# Minibinder mutants against a bacterial CENP-V/GFA domain-containing protein

The starting design was a 65-residue helical minibinder that lay against a bacterial CENP-V/GFA domain-containing protein, using its second and third helices and its C-terminal tail. All structures and binding outcomes here were computed, not measured.

Target sequence: MSETFEGDCQCGHCRYRIGGRSLALFACHCRECQKQSGSAFGMAFWIAPSQVELGLGELSSWTRETPTGRRMICDFCPECGTRLFHRQQGRTDLISIKPGTLDDTSALAPVAHIWLDSAQGWSRIGEECLQYPGNPEDFAPLFARWNEGREPAKPACGK

Starting binder sequence: QSAIVRRLVRIVYAEYEKYGLTPDEFLEYAESVVDENPLTPKERRELIGELHSLYVKLMGGGPIQ

The predicted pose of the binder on its target:
């Protein structure tokens, strides 16, 4: 089922509307995510296939090479620095939204925490979340947990 | 690990290979397979997870944090 996600940067210069299917929302406690977020952990909200519409203002990007040789494009607002998206170079169908930039975050809760081996010691992780010391070997459980209760309702509405 | 989930994943993969499905077509077909089969809630969740995992792998990507 396709969905629409809208948000902006801190200053409002960069605004977006992203269509697609949400696959997972999770927290990553690796040192790279701590640095890129300026926080105890980063969060990733995966949408695919993504259709990106940008409003006012152009994004800037920073590109890094991962240890496995993939090139990651990190999009941010050039006016206020807010990180908005991460994407893999050469792949146009999967986008990671930084979920704190969404207009409505009230219903978004992570289903998993990854890279707990480098998590800050005061962090408390809910027992209902999937927990991983590093990268998950298999993301299928995260996708299953995210889609729990998000299935289309059977014809059981009160008509 | 449910046998019906494994079977349905193989059916979707076979369709992908046979017709060279685009990302949108893959997800539409996967969704129809989930909706059109009599699955328990547990089997439905497992199937969705496996199909999305397959989708991400086939589209050539890795983890994006």
């Amino acid at each position: 089922m396709s969905e629409t996600f809208e948000g902006d940067c801190q200053c409002g210069h960069c605004r977006y509307r992203i269509g697609g299917r949400s696959l997972a929302l999770f927290a990553c406690h690796c040192r790279e995510c701590q640095k890129q977020s300026g926080s105890a952990f980063g969060m990733a909200f995966w949408i695919a296939p993504s259709q990106v519409e940008l409003g006012l203002g152009e994004l800037s990007s920073w590109t890094r090479e991962t240890p496995t040789g993939r090139r990651m494009i990190c999009d941010f607002c050039p006016e206020c620095g807010t990180r908005l998206f991460h994407r893999q170079q050469g792949r146009t169908d999967l986008i990671s939204i930084k979920p704190g930039t969404l207009d409505d975050t009230s219903a978004l809760a992570p289903v998993a925490h990854i890279w707990l081996d480098s998590a800050q010691g005061w962090s408390r992780i809910g027992e209902e979340c999937l927990q991983y010391p590093g990268n998950p070997e298999d993301f299928a459980p995260l996708f299953a947990r995210w889609n729990e209760g998000r299935e289309p309702a059977k014809p059981a509405c009160g008509k | 690990q449910s046998a019906i989930v494994r079977r349905l994943v193989r059916i979707v993969y076979a369709e992908y290979e046979k017709y060279g499905l685009t990302p949108d077509e893959f997800l539409e077909y996967a969704e129809s397979v989930v909706d059109e089969n009599p699955l328990t809630p547990k089997e439905r969740r497992e199937l969705i997870g496996e199909l999305h995992s397959l989708y991400v792998k086939l589209m050539g990507g890795g983890p994006i944090q």

On binder helix 2, Leu27 rested against target Pro49, and Glu31 formed a salt bridge with target Arg21. On helix 3, His52, Ser53 and Val56 gathered around target Phe143, while Tyr55 hydrogen-bonded to target Asp93. In the tail, Ile64 nestled among target residues including Met72, His86 and Leu94, and Gln65 met target Cys28 and Cys33. Each mutant was built on and compared with the parent sequence, the best design at that point.

## Ala30Ser/Pro63Asn

This pair was predicted to boost binding and became part of the parent sequence. Binder position 30 made no lasting target contact as either residue. Pro63 had leaned on target Phe139 and hydrogen-bonded through its backbone to target Arg70, whereas Asn63 only grazed the surface. However, neighboring Ile64 gained contact with target Ile95 and a backbone hydrogen bond to target Ser96. Removing the rigid proline may have let the tail settle, though neither mutation was tested alone.

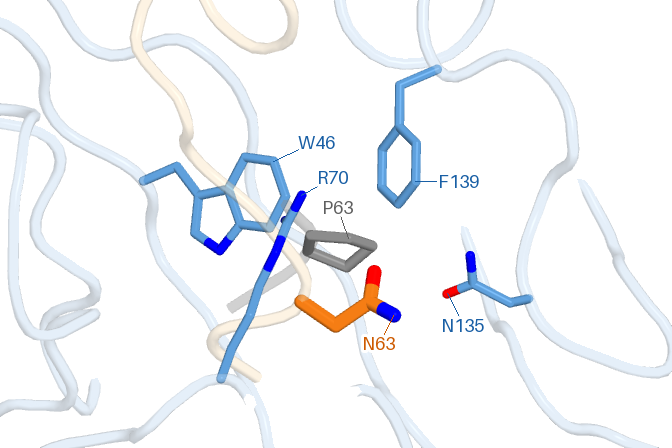
Pro63Asn near target Trp46, Arg70, Asn135 and Phe139, with the old side chain gray, the new one orange and target residues blue. Here and below, any dashes link polar atoms that lie close in one sampled model; the description keeps to bonds found in a majority of the models.

## Glu36Tyr

Glu36Tyr was predicted to diminish binding and was dropped. The helix 2 glutamate had no regular partner, while the tyrosine reached target Lys159. Binder Glu31 lost its hydrogen bond to the backbone of target Met1, but other hydrogen bonds appeared, so the contacts did not clearly explain the decline.

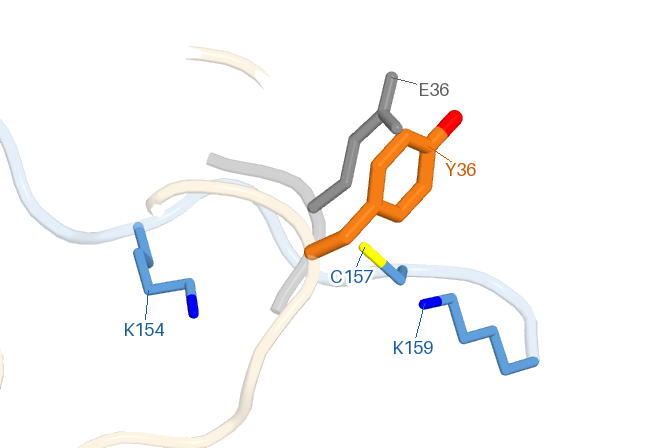
Glu36Tyr with target Lys154, Cys157 and Lys159.

## Ile64Asp

With Ile64Asp, predicted binding diminished, and the parent sequence stood. The isoleucine had filled a site lined by target Trp46, Met72, Leu94 and Ile95. The aspartate instead hydrogen-bonded to target Thr66 and Thr68, and binder Gln65 lost its backbone bond to target Lys98. Burying a charge among nonpolar groups is costly, which probably drove the residue out.

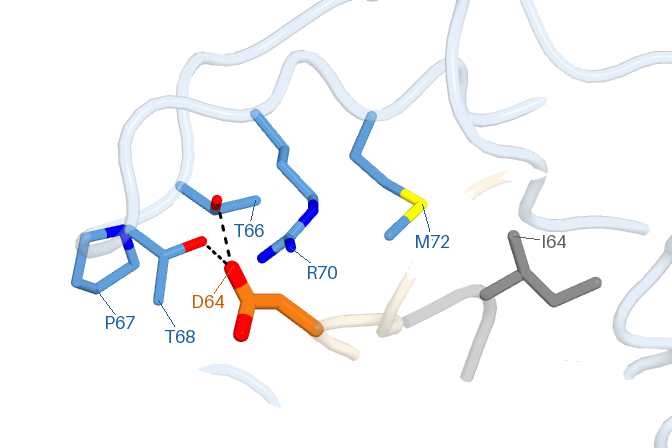
Ile64Asp, with the old binder laid onto the new pose, near target Thr66, Thr68 and Met72.

## Asp24Val

Asp24Val left predicted binding about the same and was not kept. Both side chains lay against target Pro49, suggesting that this helix 2 contact did not depend on charge.

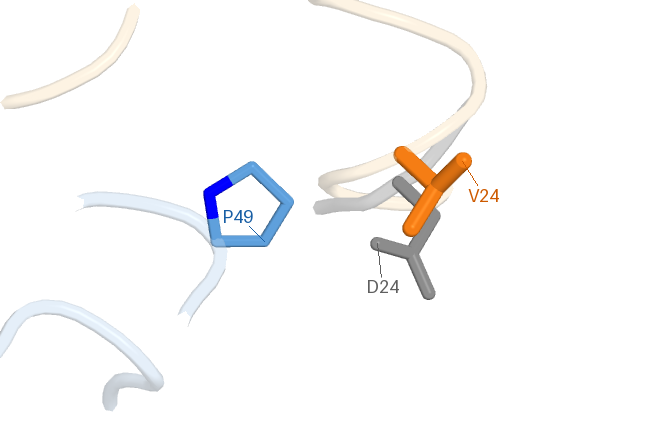
Asp24Val beside target Pro49.

## Gly60Tyr

This mutation was predicted to diminish binding sharply and was discarded. Gly60, in the loop after helix 3, had made a backbone hydrogen bond to target Gln88. Tyrosine instead lay against target Ala48, Arg91, Asp93 and Leu94, while binder Ile64 lost its contact with target Met72 and its bond to target Ser96. Glycine allows bends that other residues resist, and the tail may have needed one to seat properly.

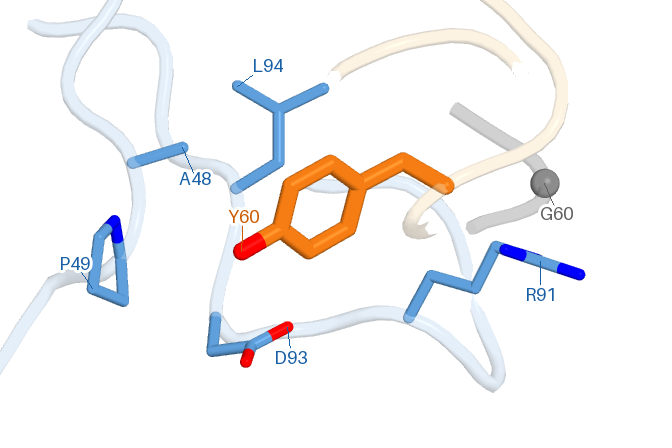
Gly60Tyr among target Ala48, Arg91, Asp93 and Leu94.

## Val56Met/Ile64Gln

Together these mutations diminished predicted binding, so neither was retained. Methionine kept valine's contact with target Phe143 and extended to target Trp46 and Leu94. Gln64 stayed in the isoleucine's site with backbone hydrogen bonds, but no longer packed against target Trp46 or Ile95. A polar amide plausibly suited this greasy site poorly, although Met56 could have shared the blame.

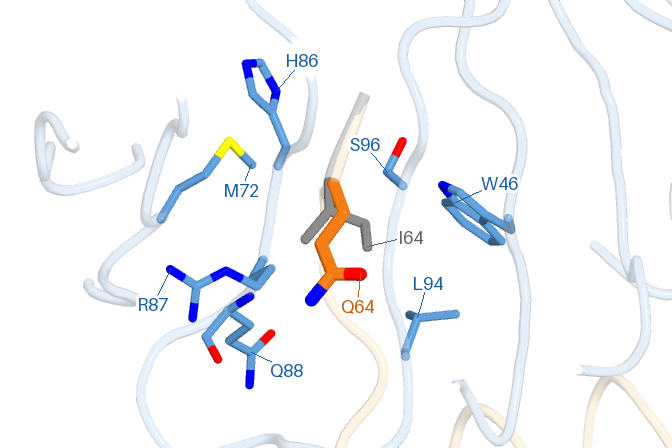
Ile64Gln with target Trp46, Met72, Leu94 and Ser96.

## Gly49Lys

Gly49Lys was predicted to diminish binding severely and was rejected. On helix 3, the glycine had just brushed target Ala140, Phe143 and Ala144. With lysine, the binder could not be placed reliably. The binder and target helices probably approached too closely here to admit a long side chain.

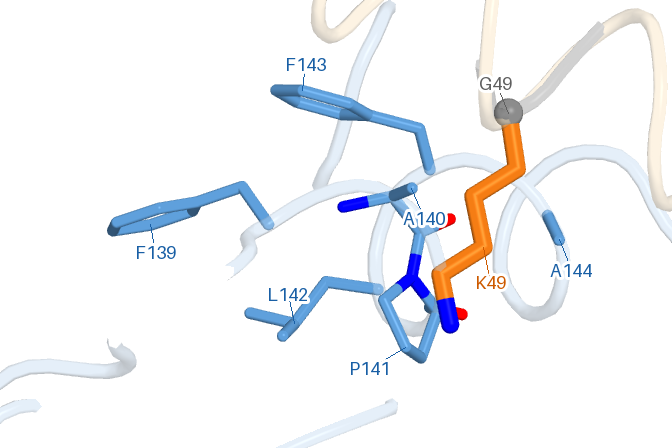
Gly49Lys laid onto the earlier design's pose, near target Ala140, Phe143 and Ala144.

## Gly49Leu

Leucine at position 49 greatly diminished predicted binding, and glycine stayed. It pressed against target Phe143, Ala144 and Pro152, but the binder shifted, separating Leu27 from target Pro49 and breaking the salt bridge from Glu31 to target Arg21. Since charged and nonpolar replacements both fared badly, bulk was the likely problem.

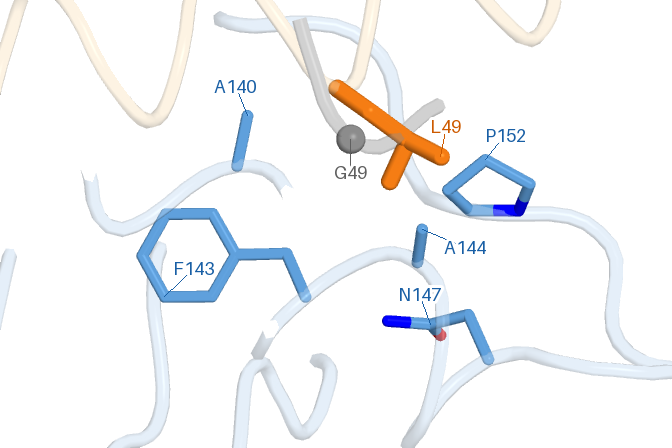
Gly49Leu with target Ala140, Phe143, Ala144 and Pro152.

## Arg45Ser

A boost in binding was predicted for Arg45Ser, which entered the parent sequence. Both residues touched target Glu148 from helix 3, and the arginine had formed no salt bridge with it. Farther away, backbone hydrogen bonds appeared from binder Gly60 to target Arg91 and from binder Gln65 to target His86. A smaller side chain may have eased the helix into place, but the local contacts offered no clear reason.

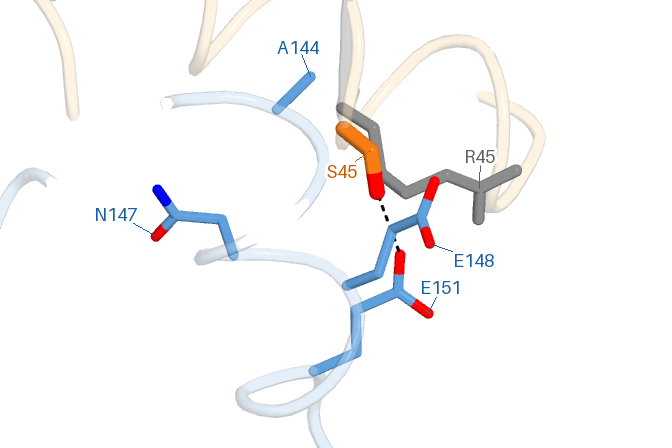
Arg45Ser near target Ala144, Asn147, Glu148 and Glu151.

## Gly60Glu

Predicted binding diminished steeply with Gly60Glu, which was set aside. The backbone hydrogen bond at this position moved from target Arg91 to Gln88. Binder Ile64 lost its backbone bond to target Trp46, and Gln65 came away from target Cys33. As with tyrosine, replacing the glycine seemed to disturb the tail beyond it.

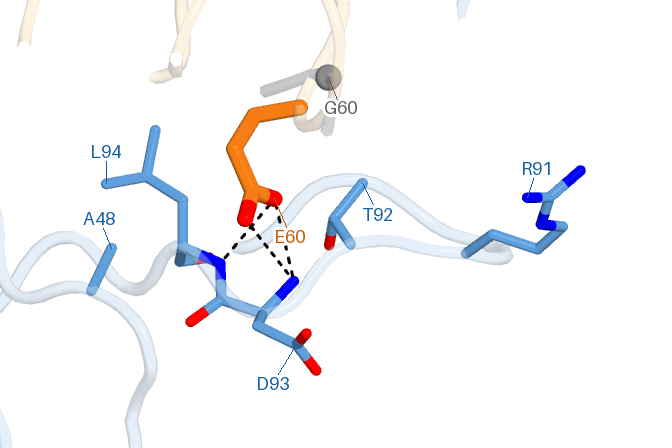
Gly60Glu with target Ala48, Arg91, Asp93 and Leu94.

## Gly60Gln/Gly61Asn

This double mutation was predicted to diminish binding greatly and went no further. Gln60 kept the backbone bond to target Arg91 and added hydrogen bonds to the backbone of target Gly90 and Arg91. Asn61 bonded through its backbone to target Gln88, which Gly61 had only skimmed. Yet binder Ile64 lost its bond to target Ser96, and Gln65 left target Ile114. The new loop bonds apparently could not offset a less well seated tail, though the two mutations' effects were not separated.

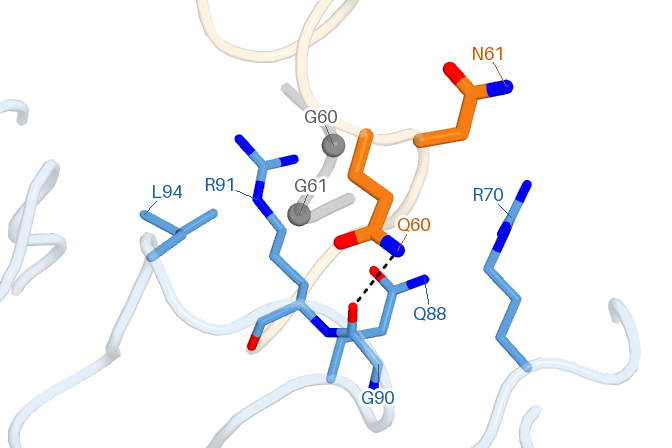
Gly60Gln/Gly61Asn near target Arg70, Gln88, Gly90 and Arg91.

## His52Met

His52Met made little difference to predicted binding, so histidine remained. Methionine preserved the contacts with target Leu23 and Phe143 and also reached target Arg21, which in turn lost its packing against binder Leu27 and Glu31. Covering the nonpolar patch seemed to matter more than histidine's particular chemistry.

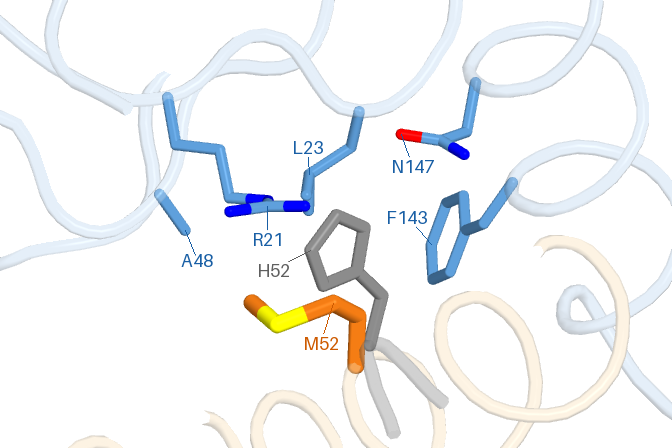
His52Met with target Arg21, Leu23 and Phe143.

## Asp24Tyr

Predicted binding held roughly steady with Asp24Tyr, and the parent sequence was unchanged. The ring sat against target Pro49, which aspartate touched only lightly in this parent, and binder Leu27 gained contact with target Ala48. As with valine, more nonpolar surface here brought no evident benefit.

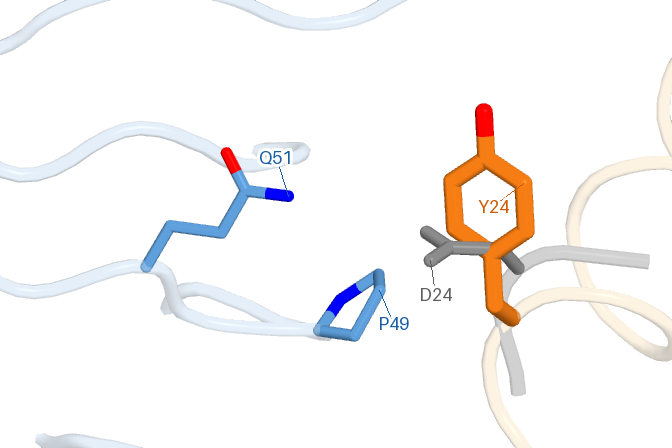
Asp24Tyr beside target Pro49 and Gln51.

## Gly49Phe/Met59Trp

These mutations were predicted to diminish binding drastically, and both were dropped. Gly49 had sat close to the target helix and Met59 had made a backbone hydrogen bond to target Arg91, but the mutant had no trustworthy bound arrangement. The lysine and leucine results pointed to crowding at position 49, leaving the tryptophan's effect unknown.

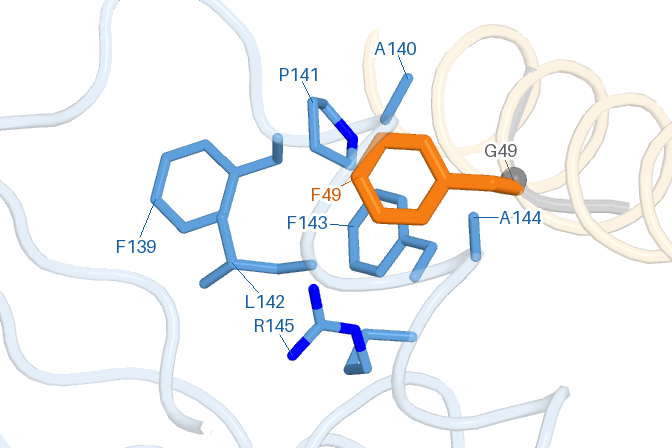
Gly49Phe laid onto the earlier design's pose, near target Ala140, Phe143 and Ala144.

## Met59Phe

Met59Phe was predicted to boost binding and was carried forward. At the end of helix 3, phenylalanine retained the backbone bond to target Arg91 and added packing against target Asp93. Binder Tyr55 switched its hydrogen bond to the backbone of that aspartate, and binder Asp24 gained a salt bridge with target Arg21, although Gly60 and Ile64 gave up backbone bonds to target Arg91 and Trp46, respectively. A flat, rigid ring may have supported this target loop better than flexible methionine.

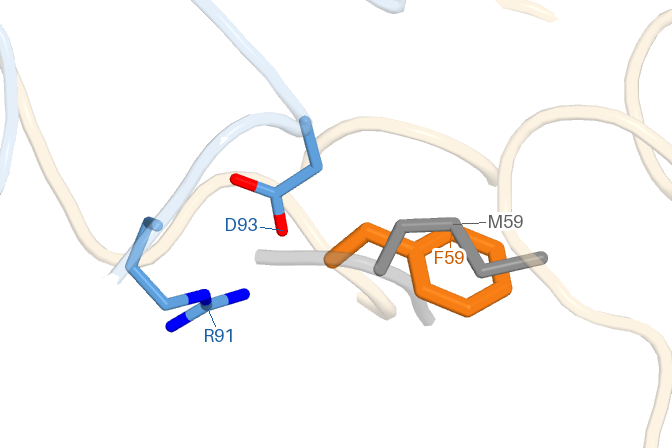
Met59Phe with target Arg91 and Asp93.

## Ile11Glu

No appreciable change in binding was predicted for Ile11Glu, which was not adopted. Neither residue at this helix 1 position made steady contact with the target. The salt bridge between binder Asp24 and target Arg21 disappeared, hinting that it contributed little.

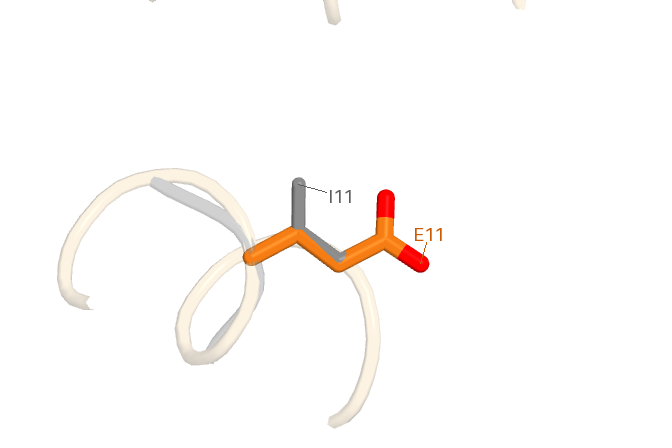
Ile11Glu, with no target residue close enough to be drawn.

## Phe59Tyr

Phe59Tyr was about neutral for predicted binding, and phenylalanine stayed. Tyrosine made the same backbone bond to target Arg91 and the same contact with target Asp93, suggesting that the ring did the work and the hydroxyl added little.

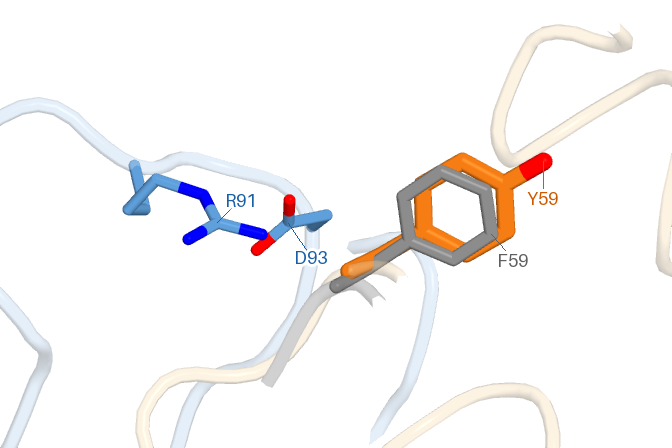
Phe59Tyr beside target Arg91 and Asp93.

## Ala30Ser/Arg45Ser/Met59Phe/Pro63Asn

The best design overall combined these four mutations. They were predicted to boost binding greatly over the starting design, and the interface was modelled with confidence.

Final binder sequence: QSAIVRRLVRIVYAEYEKYGLTPDEFLEYSESVVDENPLTPKERSELIGELHSLYVKLFGGGNIQ

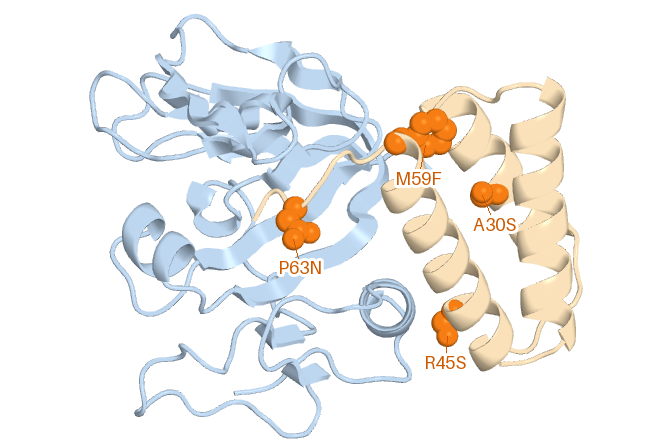
The final complex, with the target pale blue, the binder pale orange and side chains that differ from the start as orange spheres.

## What the predictions favored

The predictions favored a firmly seated binder tail, with nonpolar Ile64 among target Trp46, Leu94 and Ile95, and Gln65 against target Phe26, Cys28 and Cys33. Asn63, which hydrogen-bonded to target Asn135 in the final model, was favored in combination with Ser30. On helix 3, the preferred residues were a small serine at 45 and a phenylalanine or tyrosine at 59, against target Asp93. Histidine or methionine at 52 served to cover target Leu23 and Phe143. Binder Leu27, Glu31, Ser53, Tyr55 and Val56 also carried the interface, though none was varied alone, while positions 11 and 24 tolerated the changes tried.

The changes to avoid above all were bulk at binder Gly49, where the helices met, and replacement of Gly60, which led into the tail. The predictions also disfavored tyrosine at 36, aspartate at 64 and probably other polar residues at 64. Added local contacts tended not to help when they came at the expense of the tail's fit or the binder's overall pose.